Student: An aspartate sits in a short loop between two helices of this gammaproteobacterial toxic anion resistance protein, beside the CDR2 of a nanobody.

The target is MTPRTLSIERIKEETLPALFADPNSVGQYGTSEEGMSAMNELSSLMEAGAVQKLADSIQAIVTKLADADPQKIARKPSFIDRILGRSIEREVRYRVARQTLESLIAATETYAAEVNHTVKSIDALLAQHADEISDLGVLLQAGREFLAENPRAGVYDKPEMEFDRPRDRFSRKLTNMATLIASHEMSVLQMKLARAHAVDMLDRFAETVSVLVPVWRQNALALISTKNMSPDLIASATKVHQELIQSLASSLQPTQQ

The starting nanobody is DVQLVESGGGSVQAGGSLRLSCAASGRTSSVWSTAWFRQAPGKEREFVVAISRSSGSTSYADSVKGRFTISVDNAKDTVYLQMNSLKPEDTAVYYCAAFTRSGGLLGDERYWGLGTQVTVSS

In silico complex, binder last:
């Protein structure tokens, strides 16, 4: 799309005299199908719920990390377990938990891709809204100056023509344009907030994959590979694991609902 | 895009008449208003008259009311300006302008012809 270059003086001197030749046309001043599409597009993005899907999937990973406690995975066999050679059972419990986490992570990667697309769409909409605010601002100022400088524009000599009241209708259109500008400005604020939430969820997923899961794996494998587990090693691994899970769980909760 | 070609200019004595034509081509269905502007030497371009393509409503500058008449032939996509009782102060280059809406913001698109000279001698 080629950017428009608008001039207040050109609109006042050229467009507005031509527009007032037809009083019925004054209501179309400043209309744009592309501008209305941009506002509708934001609503559709918010209704798709990509960020909520990502948050729910991260919560599933957090729940699995809590349920697959390294101490539970590494639990020593009983007397009967030792007789039956069930030391393999600890490695099986680890493998099952790891495979479950890997499956959850793969599903969550799909939702993260959707959220990344949402962030890019929001950035495009922010640029469109900035352009619309600027263009509508120029048109609004030109319209207001034209009415102030041309008090006879849209005023007719015949009483029946006062029924059409094109000057009043144009002034109402300018008021509607001011309202539309304010709506775009409110949408910009909403988009910035939505973008910040989306980026926060992407960051929390990255932390889960790059920190929480690897720490869990290291702790579980260390506890499995040791014949006699020291109480200090077990306590340390459990504490680190629970602290990381608690940090992520706190960050996933909404601050207010 | 809309292309505009003016014709019919020339020299005439005061009190005389001329008829200007503005032939439009291209995406003429997007035109919502056609207007005449004029620019005398050393002066700013000024509005003369406009006609709505949808309703045929017209608006004339006060200086030409009663002397000039705008009309349109939609079959030929041509707008005419009949100029009667010409005065020396009507001497100017007359430009045709088409105001369009082509998926964009109404209020910012227009096309101009190259202009035709009108000279009125006393």
């Amino acid at each position: 799309m080629t950017p428009r270059t608008l001039s207040i003086e050109r609109i006042k001197e050229e467009t507005l005299p031509a527009l007032f030749a037809d009083p019925n046309s004054v209501g179309q001043y400043g209309t744009s199908e592309e501008g209305m599409s941009a506002m509708n597009e934001l609503s559709s993005l918010m209704e798709a719920g990509a960020v909520q899907k990502l948050a729910d999937s991260i919560q599933a990973i957090v729940t699995k990390l809590a349920d697959a406690d390294p101490q539970k995975i590494a639990r020593k066999p009983s007397f009967i377990d030792r007789i039956l050679g069930r030391s393999i059972e600890r490695e099986v419990r680890y493998r099952v938990a790891r495979q479950t986490l890997e499956s959850l992570i793969a599903a969550t990667e799909t939702y993260a891709a959707e959220v990344n697309h949402t962030v890019k769409s929001i950035d495009a909409l922010l640029a469109q809204h900035a352009d619309e605010i600027s263009d509508l601002g120029v048109l609004l100022q030109a319209g207001r100056e034209f009415l102030a400088e041309n008090p006879r524009a849209g005023v007719y000599d015949k009483p029946e023509m006062e029924f059409d009241r094109p000057r009043d209708r144009f002034s109402r259109k300018l008021t509607n344009m001011a309202t539309l500008i304010a709506s775009h400005e409110m949408s910009v604020l909403q988009m910035k907030l939505a973008r910040a939430h989306a980026v926060d969820m992407l960051d929390r997923f990255a932390e889960t994959v790059s920190v929480l899961v690897p720490v869990w794996r290291q702790n579980a494998l260390a506890l499995i590979s040791t014949k006699n587990m020291s109480p200090d090693l077990i306590a340390s691994a459990t504490k680190v694991h629970q602290e990381l899970i608690q940090s992520l769980a706190s960050s996933l909760q909404p601050t207010q609902q | 895009d809309v292309q505009l070609v003016e014709s019919g200019g020339g020299s005439v004595q005061a009190g005389g008449s001329l008829r200007l034509s503005c032939a439009a081509s291209g995406r003429t269905s997007s035109v919502w208003s056609t207007a005449w502007f004029r620019q005398a030497p050393g002066k700013e371009r000024e509005f003369v008259v406009a006609i709505s393509r949808s309703s045929g409503s017209t608006s004339y500058a006060d200086s030409v009311k009663g002397r000039f008449t705008i009309s349109v032939d939609n079959a030929k996509d041509t707008v005419y300006l009949q100029m009667n009782s010409l005065k020396p102060e009507d001497t100017a280059v007359y430009y045709c302008a088409a105001f369009t809406r082509s998926g964009g913001l109404l209020g910012d698109e227009r096309y101009w012809g190259l202009g035709t000279q009108v000279t009125v001698s006393s």

Tutor: That is target D22, numbering each chain sequentially. All structures and binding effects here are computational predictions, not measurements. Each round is compared with the parent sequence, the best so far.

Student: Binder S55 hydrogen-bonds to target D22, while binder D108 pairs with target R4 and touches L6. Does S55->H/D108->W qualify as an improvement?

Tutor: It doesn't; predicted binding drops sharply, with no reliable placement. Losing either polar pairing could be responsible.

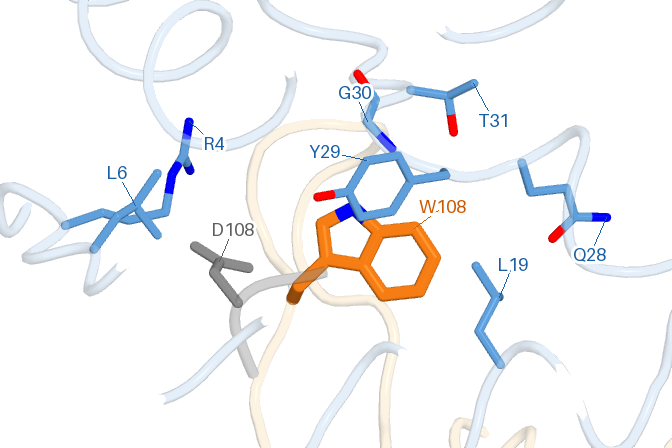
D108->W is overlaid on the earlier pose near target R4 and L6, with the old side chain gray, the new orange and target residues blue. In every panel, a dashed line is a polar contact in that particular model; the text follows the consensus of the predictions, so the two can differ.

Student: S54 grazes target D22, S59 meets A21, L105 meets G30, D135 and L139, and L106 lies against Q28 and Y29, bonding to G30's backbone. Does S54->Q/S59->M/L105->D/L106->Y strengthen binding?

Tutor: No, predicted binding weakens and the pose is uncertain. An aspartate near target D135 may be repelled, but the changes can't be separated.

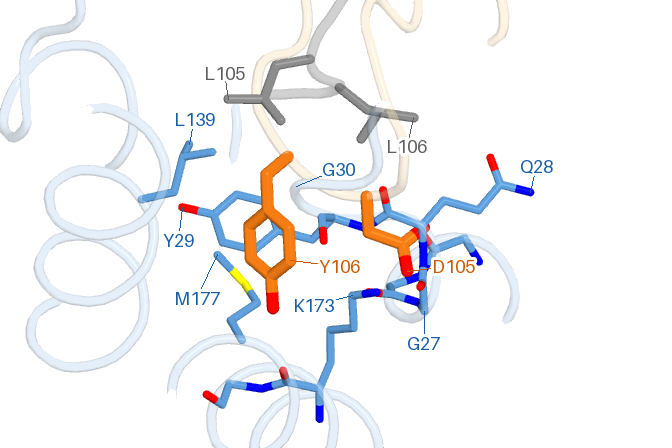
L106->Y/L105->D is overlaid on the earlier pose near target Q28, Y29, G30 and L139.

Student: W32 in CDR1 covers target T15, A18 and L19. Is binding enhanced by W32->Y/L106->I?

Tutor: Yes, in the prediction, and this becomes the parent sequence. Y32 touches target L19, D22 and S25, I106 keeps Q28 and Y29, and binder S33 gains A18. The smaller ring may let CDR1 settle closer, though neither change is tested alone.

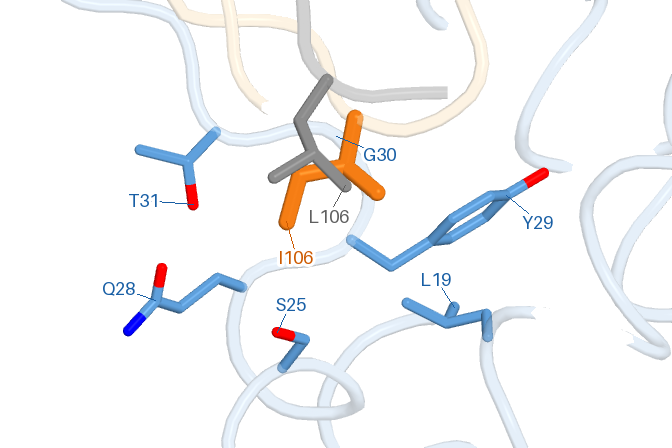
L106->I is shown with target Q28, Y29 and G30.

Student: I51 in CDR2 only brushes target A21. What is the expected effect of I51->W?

Tutor: Much weaker binding, with no dependable pose. This position usually faces the nanobody's core, so tryptophan may distort CDR2.

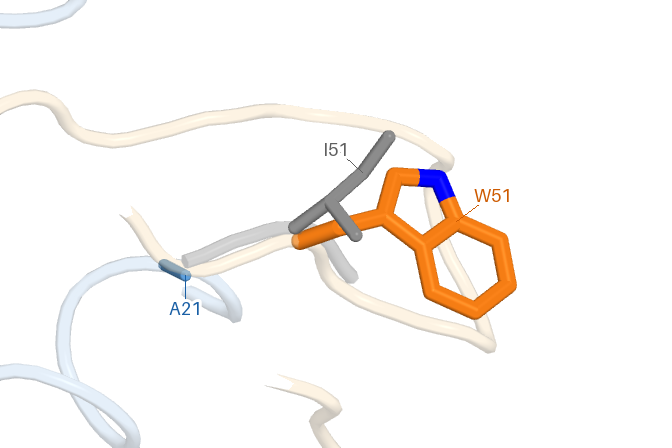
I51->W is shown with target A21.

Student: G104 in CDR3 skims target T31 and S32. True or false: G104->K costs binding.

Tutor: True, the predicted loss is large, and docking becomes uncertain. The loop, as it sits here, may need glycine's flexibility or small size.

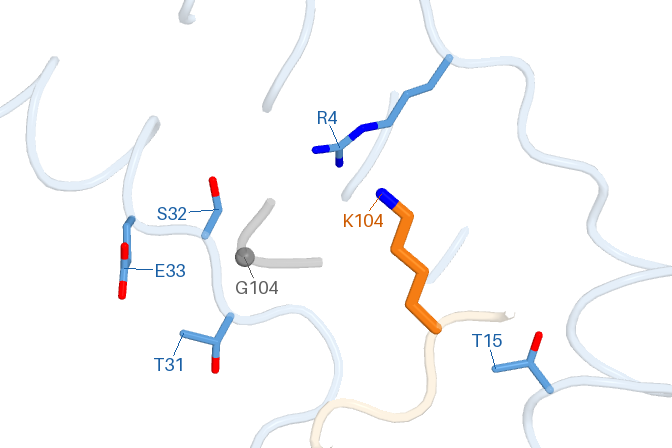
G104->K is overlaid on the earlier pose near target T31, S32 and E33.

Student: F99 rests on target E14, T15 and A18. Does F99->Y compromise binding?

Tutor: Yes, severely in the model, leaving no trustworthy pose. The added hydroxyl may be buried against the helix without a partner.

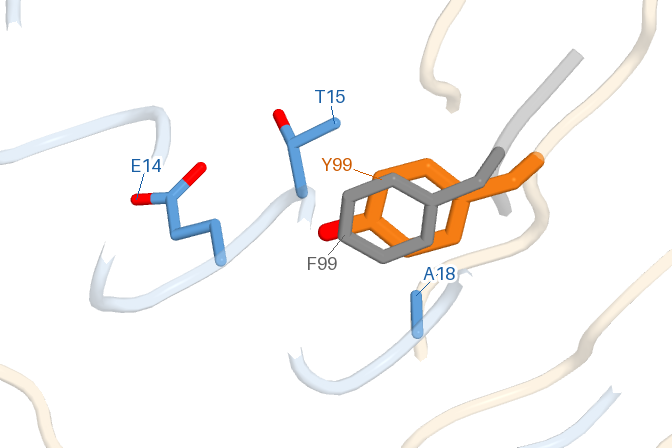
F99->Y is shown with target E14, T15 and A18.

Student: I106 leans on target Q28 and Y29. Does I106->D make the cut?

Tutor: It doesn't; computed binding falls steeply and no placement is convincing. A charge is probably costly where a hydrocarbon was sheltered.

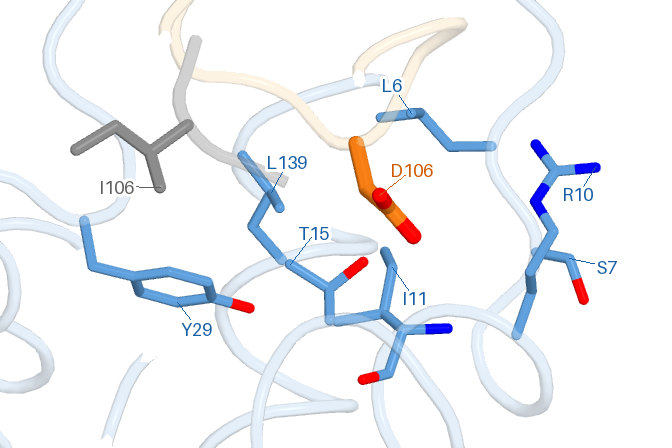
I106->D is overlaid on the earlier pose near target L6, T15 and Y29.

Student: S52 touches and hydrogen-bonds to target D22. Does S52->G bring stronger binding?

Tutor: Yes, stronger binding is predicted, so it carries forward. G52 bonds backbone to backbone with target A21, binder S55 bonds to D22, and S57 reaches P23. Removing the side chain seems to let the backbones approach.

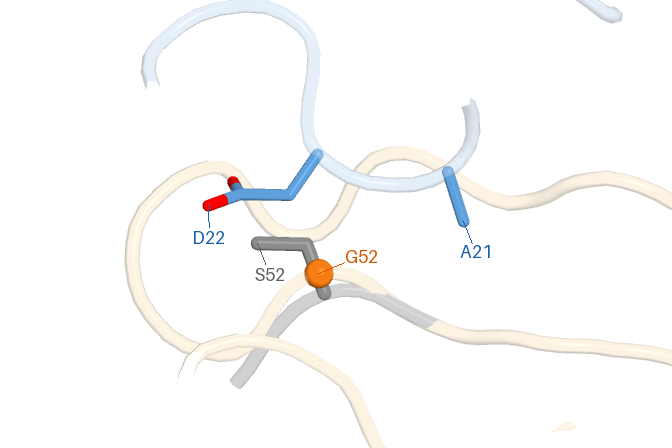
S52->G is shown with target A21 and D22.

Student: G104 now brushes target Q28. Does G104->K enhance binding in this parent sequence?

Tutor: No, predicted binding is diminished. K104 forms a salt bridge with target D135 and a backbone hydrogen bond with S32, but binder L105 loses Q28 and T31, and I106 loses L19. The rearrangement may cost more than the bridge returns.

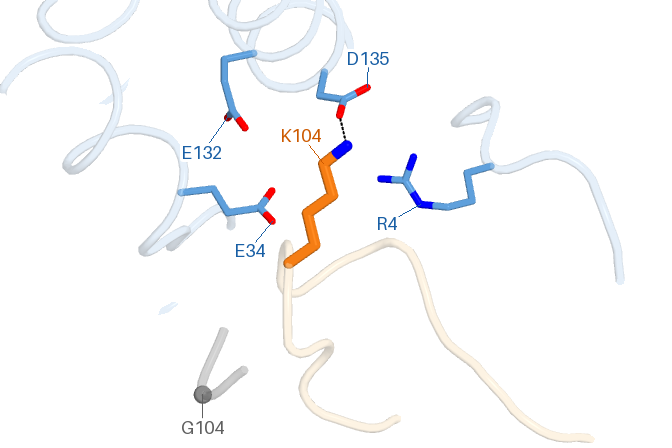
G104->K is shown near target E34, E132 and D135, with the old binder overlaid on the new pose.

Student: L105 touches target Q28 and G30 through S32. I106 touches L19, S25, Q28 and Y29, with backbone bonds to Q28 and G30. What should I expect from L105->Y/I106->L?

Tutor: Expect weaker binding. Y105 keeps only target S32, L106 merely grazes T31, and binder R101 loses its bond to Q28. CDR3 apparently loosens, through either change or both.

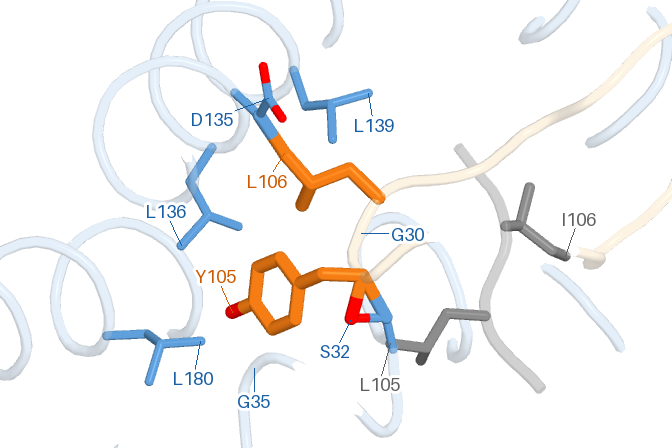
L105->Y/I106->L is shown near target G30, S32 and D135, with the old binder overlaid on the new pose.

Student: R101 hydrogen-bonds to target S25 and Q28, E109 has no lasting contact, and G104 and L105 sit as before. True or false: R101->K/G104->K/L105->Y/E109->V costs binding.

Tutor: False; it gains predicted binding and becomes the parent sequence. K104 forms salt bridges with target E132 and D135. Y105 spreads over L6, G30 through S32, D135 and L139, and hydrogen-bonds to E132. K101 touches Q28, while V109 stays clear. Elsewhere, binder S54 gains target N24 and binder D62 pairs with R152. Together the changes may seat CDR3 against the acidic helix.

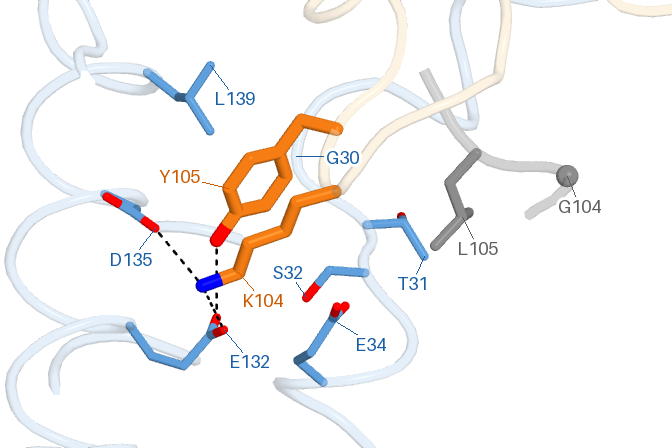
L105->Y/G104->K is shown near target S32, E132, D135 and L139, with the old binder overlaid on the new pose.

Student: Besides those bridges, K104 touches target S32 and E34. Does K104->G compromise binding?

Tutor: Yes, the prediction worsens. G104 only skims target T31, both bridges vanish, and binder Y105 loses L6. So lysine helps here despite hurting earlier, perhaps because its new neighbours position it to reach both carboxylates.

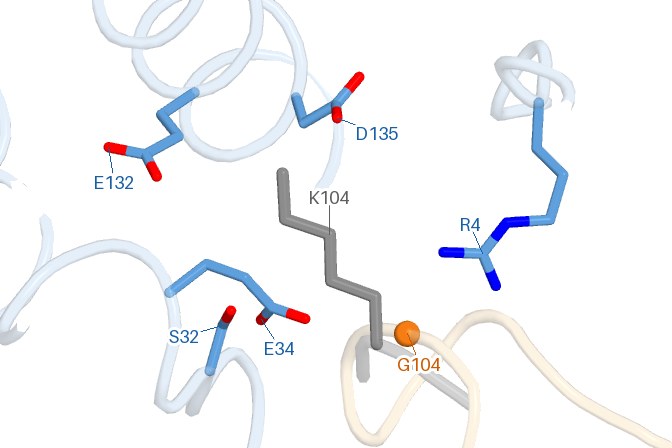
K104->G is shown with target S32, E34, E132 and D135.

Student: S57 touches target P23, and Y105 has that broad footprint. Does S57->M/Y105->R qualify as a gain?

Tutor: It doesn't; modelled binding goes down. M57 adds target Y156 and R105 pairs with E132 and D135, but position 105 loses L6 and T31, and binder S54 loses D22 and N24. The extra charge pairs may not repay those losses.

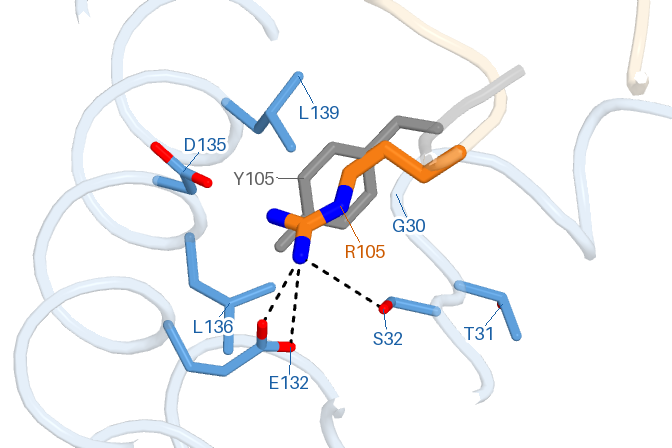
Y105->R is shown with target G30, S32, E132, D135 and L139.

Student: G52 has its backbone bond to target A21, and S57 still meets P23. Does G52->R/S57->V strengthen binding?

Tutor: No, predicted binding weakens greatly. R52 forms a salt bridge with target D22, but the backbone bond goes, V57 loses contact, binder S33 loses A18, and S54 loses D22 and N24. Added bulk plausibly pushes CDR2 away.

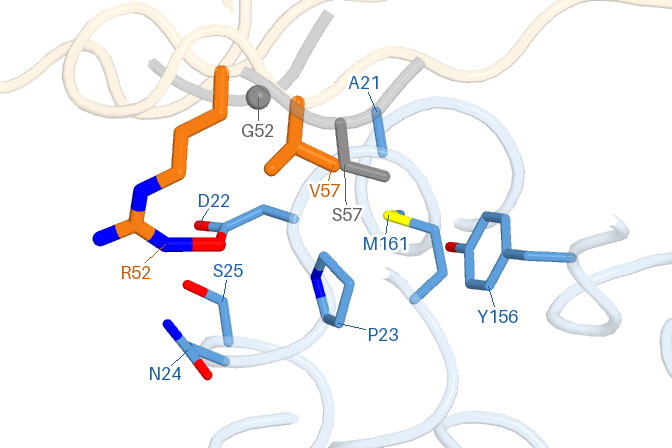
G52->R/S57->V is shown with target A21, D22, P23 and N24.

Student: Which design comes out best?

Tutor: The one carrying W32->Y/S52->G/R101->K/G104->K/L105->Y/L106->I/E109->V, predicted to bind far better than the start, with a confidently modelled interface.

Its sequence is DVQLVESGGGSVQAGGSLRLSCAASGRTSSVYSTAWFRQAPGKEREFVVAIGRSSGSTSYADSVKGRFTISVDNAKDTVYLQMNSLKPEDTAVYYCAAFTKSGKYIGDVRYWGLGTQVTVSS

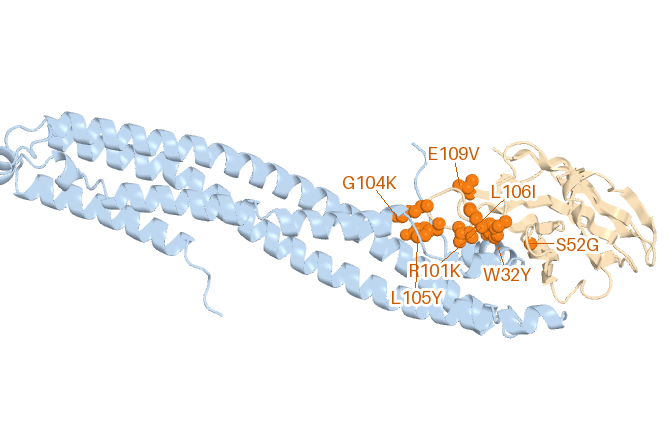
The whole final complex shows the target in pale blue, the binder in pale orange and the changed side chains as orange spheres.

Student: What does this target want from a binder?

Tutor: The predictions favor aromatics along the target's E14 to L19 stretch: binder Y32, F37, F47, F99 and W112. Against target A21 to N24, they favor a compact CDR2, with glycine at 52 and serines at 54 and 57. In CDR3, they favor isoleucine at 106 beside target Q28, and lysine at 104 facing E132 and D135, though only in the combination that includes Y105.

They disfavor tryptophan at binder 51, a hydroxyl on the ring at 99, aspartate at 106, and new salt bridges that come at the expense of close fit.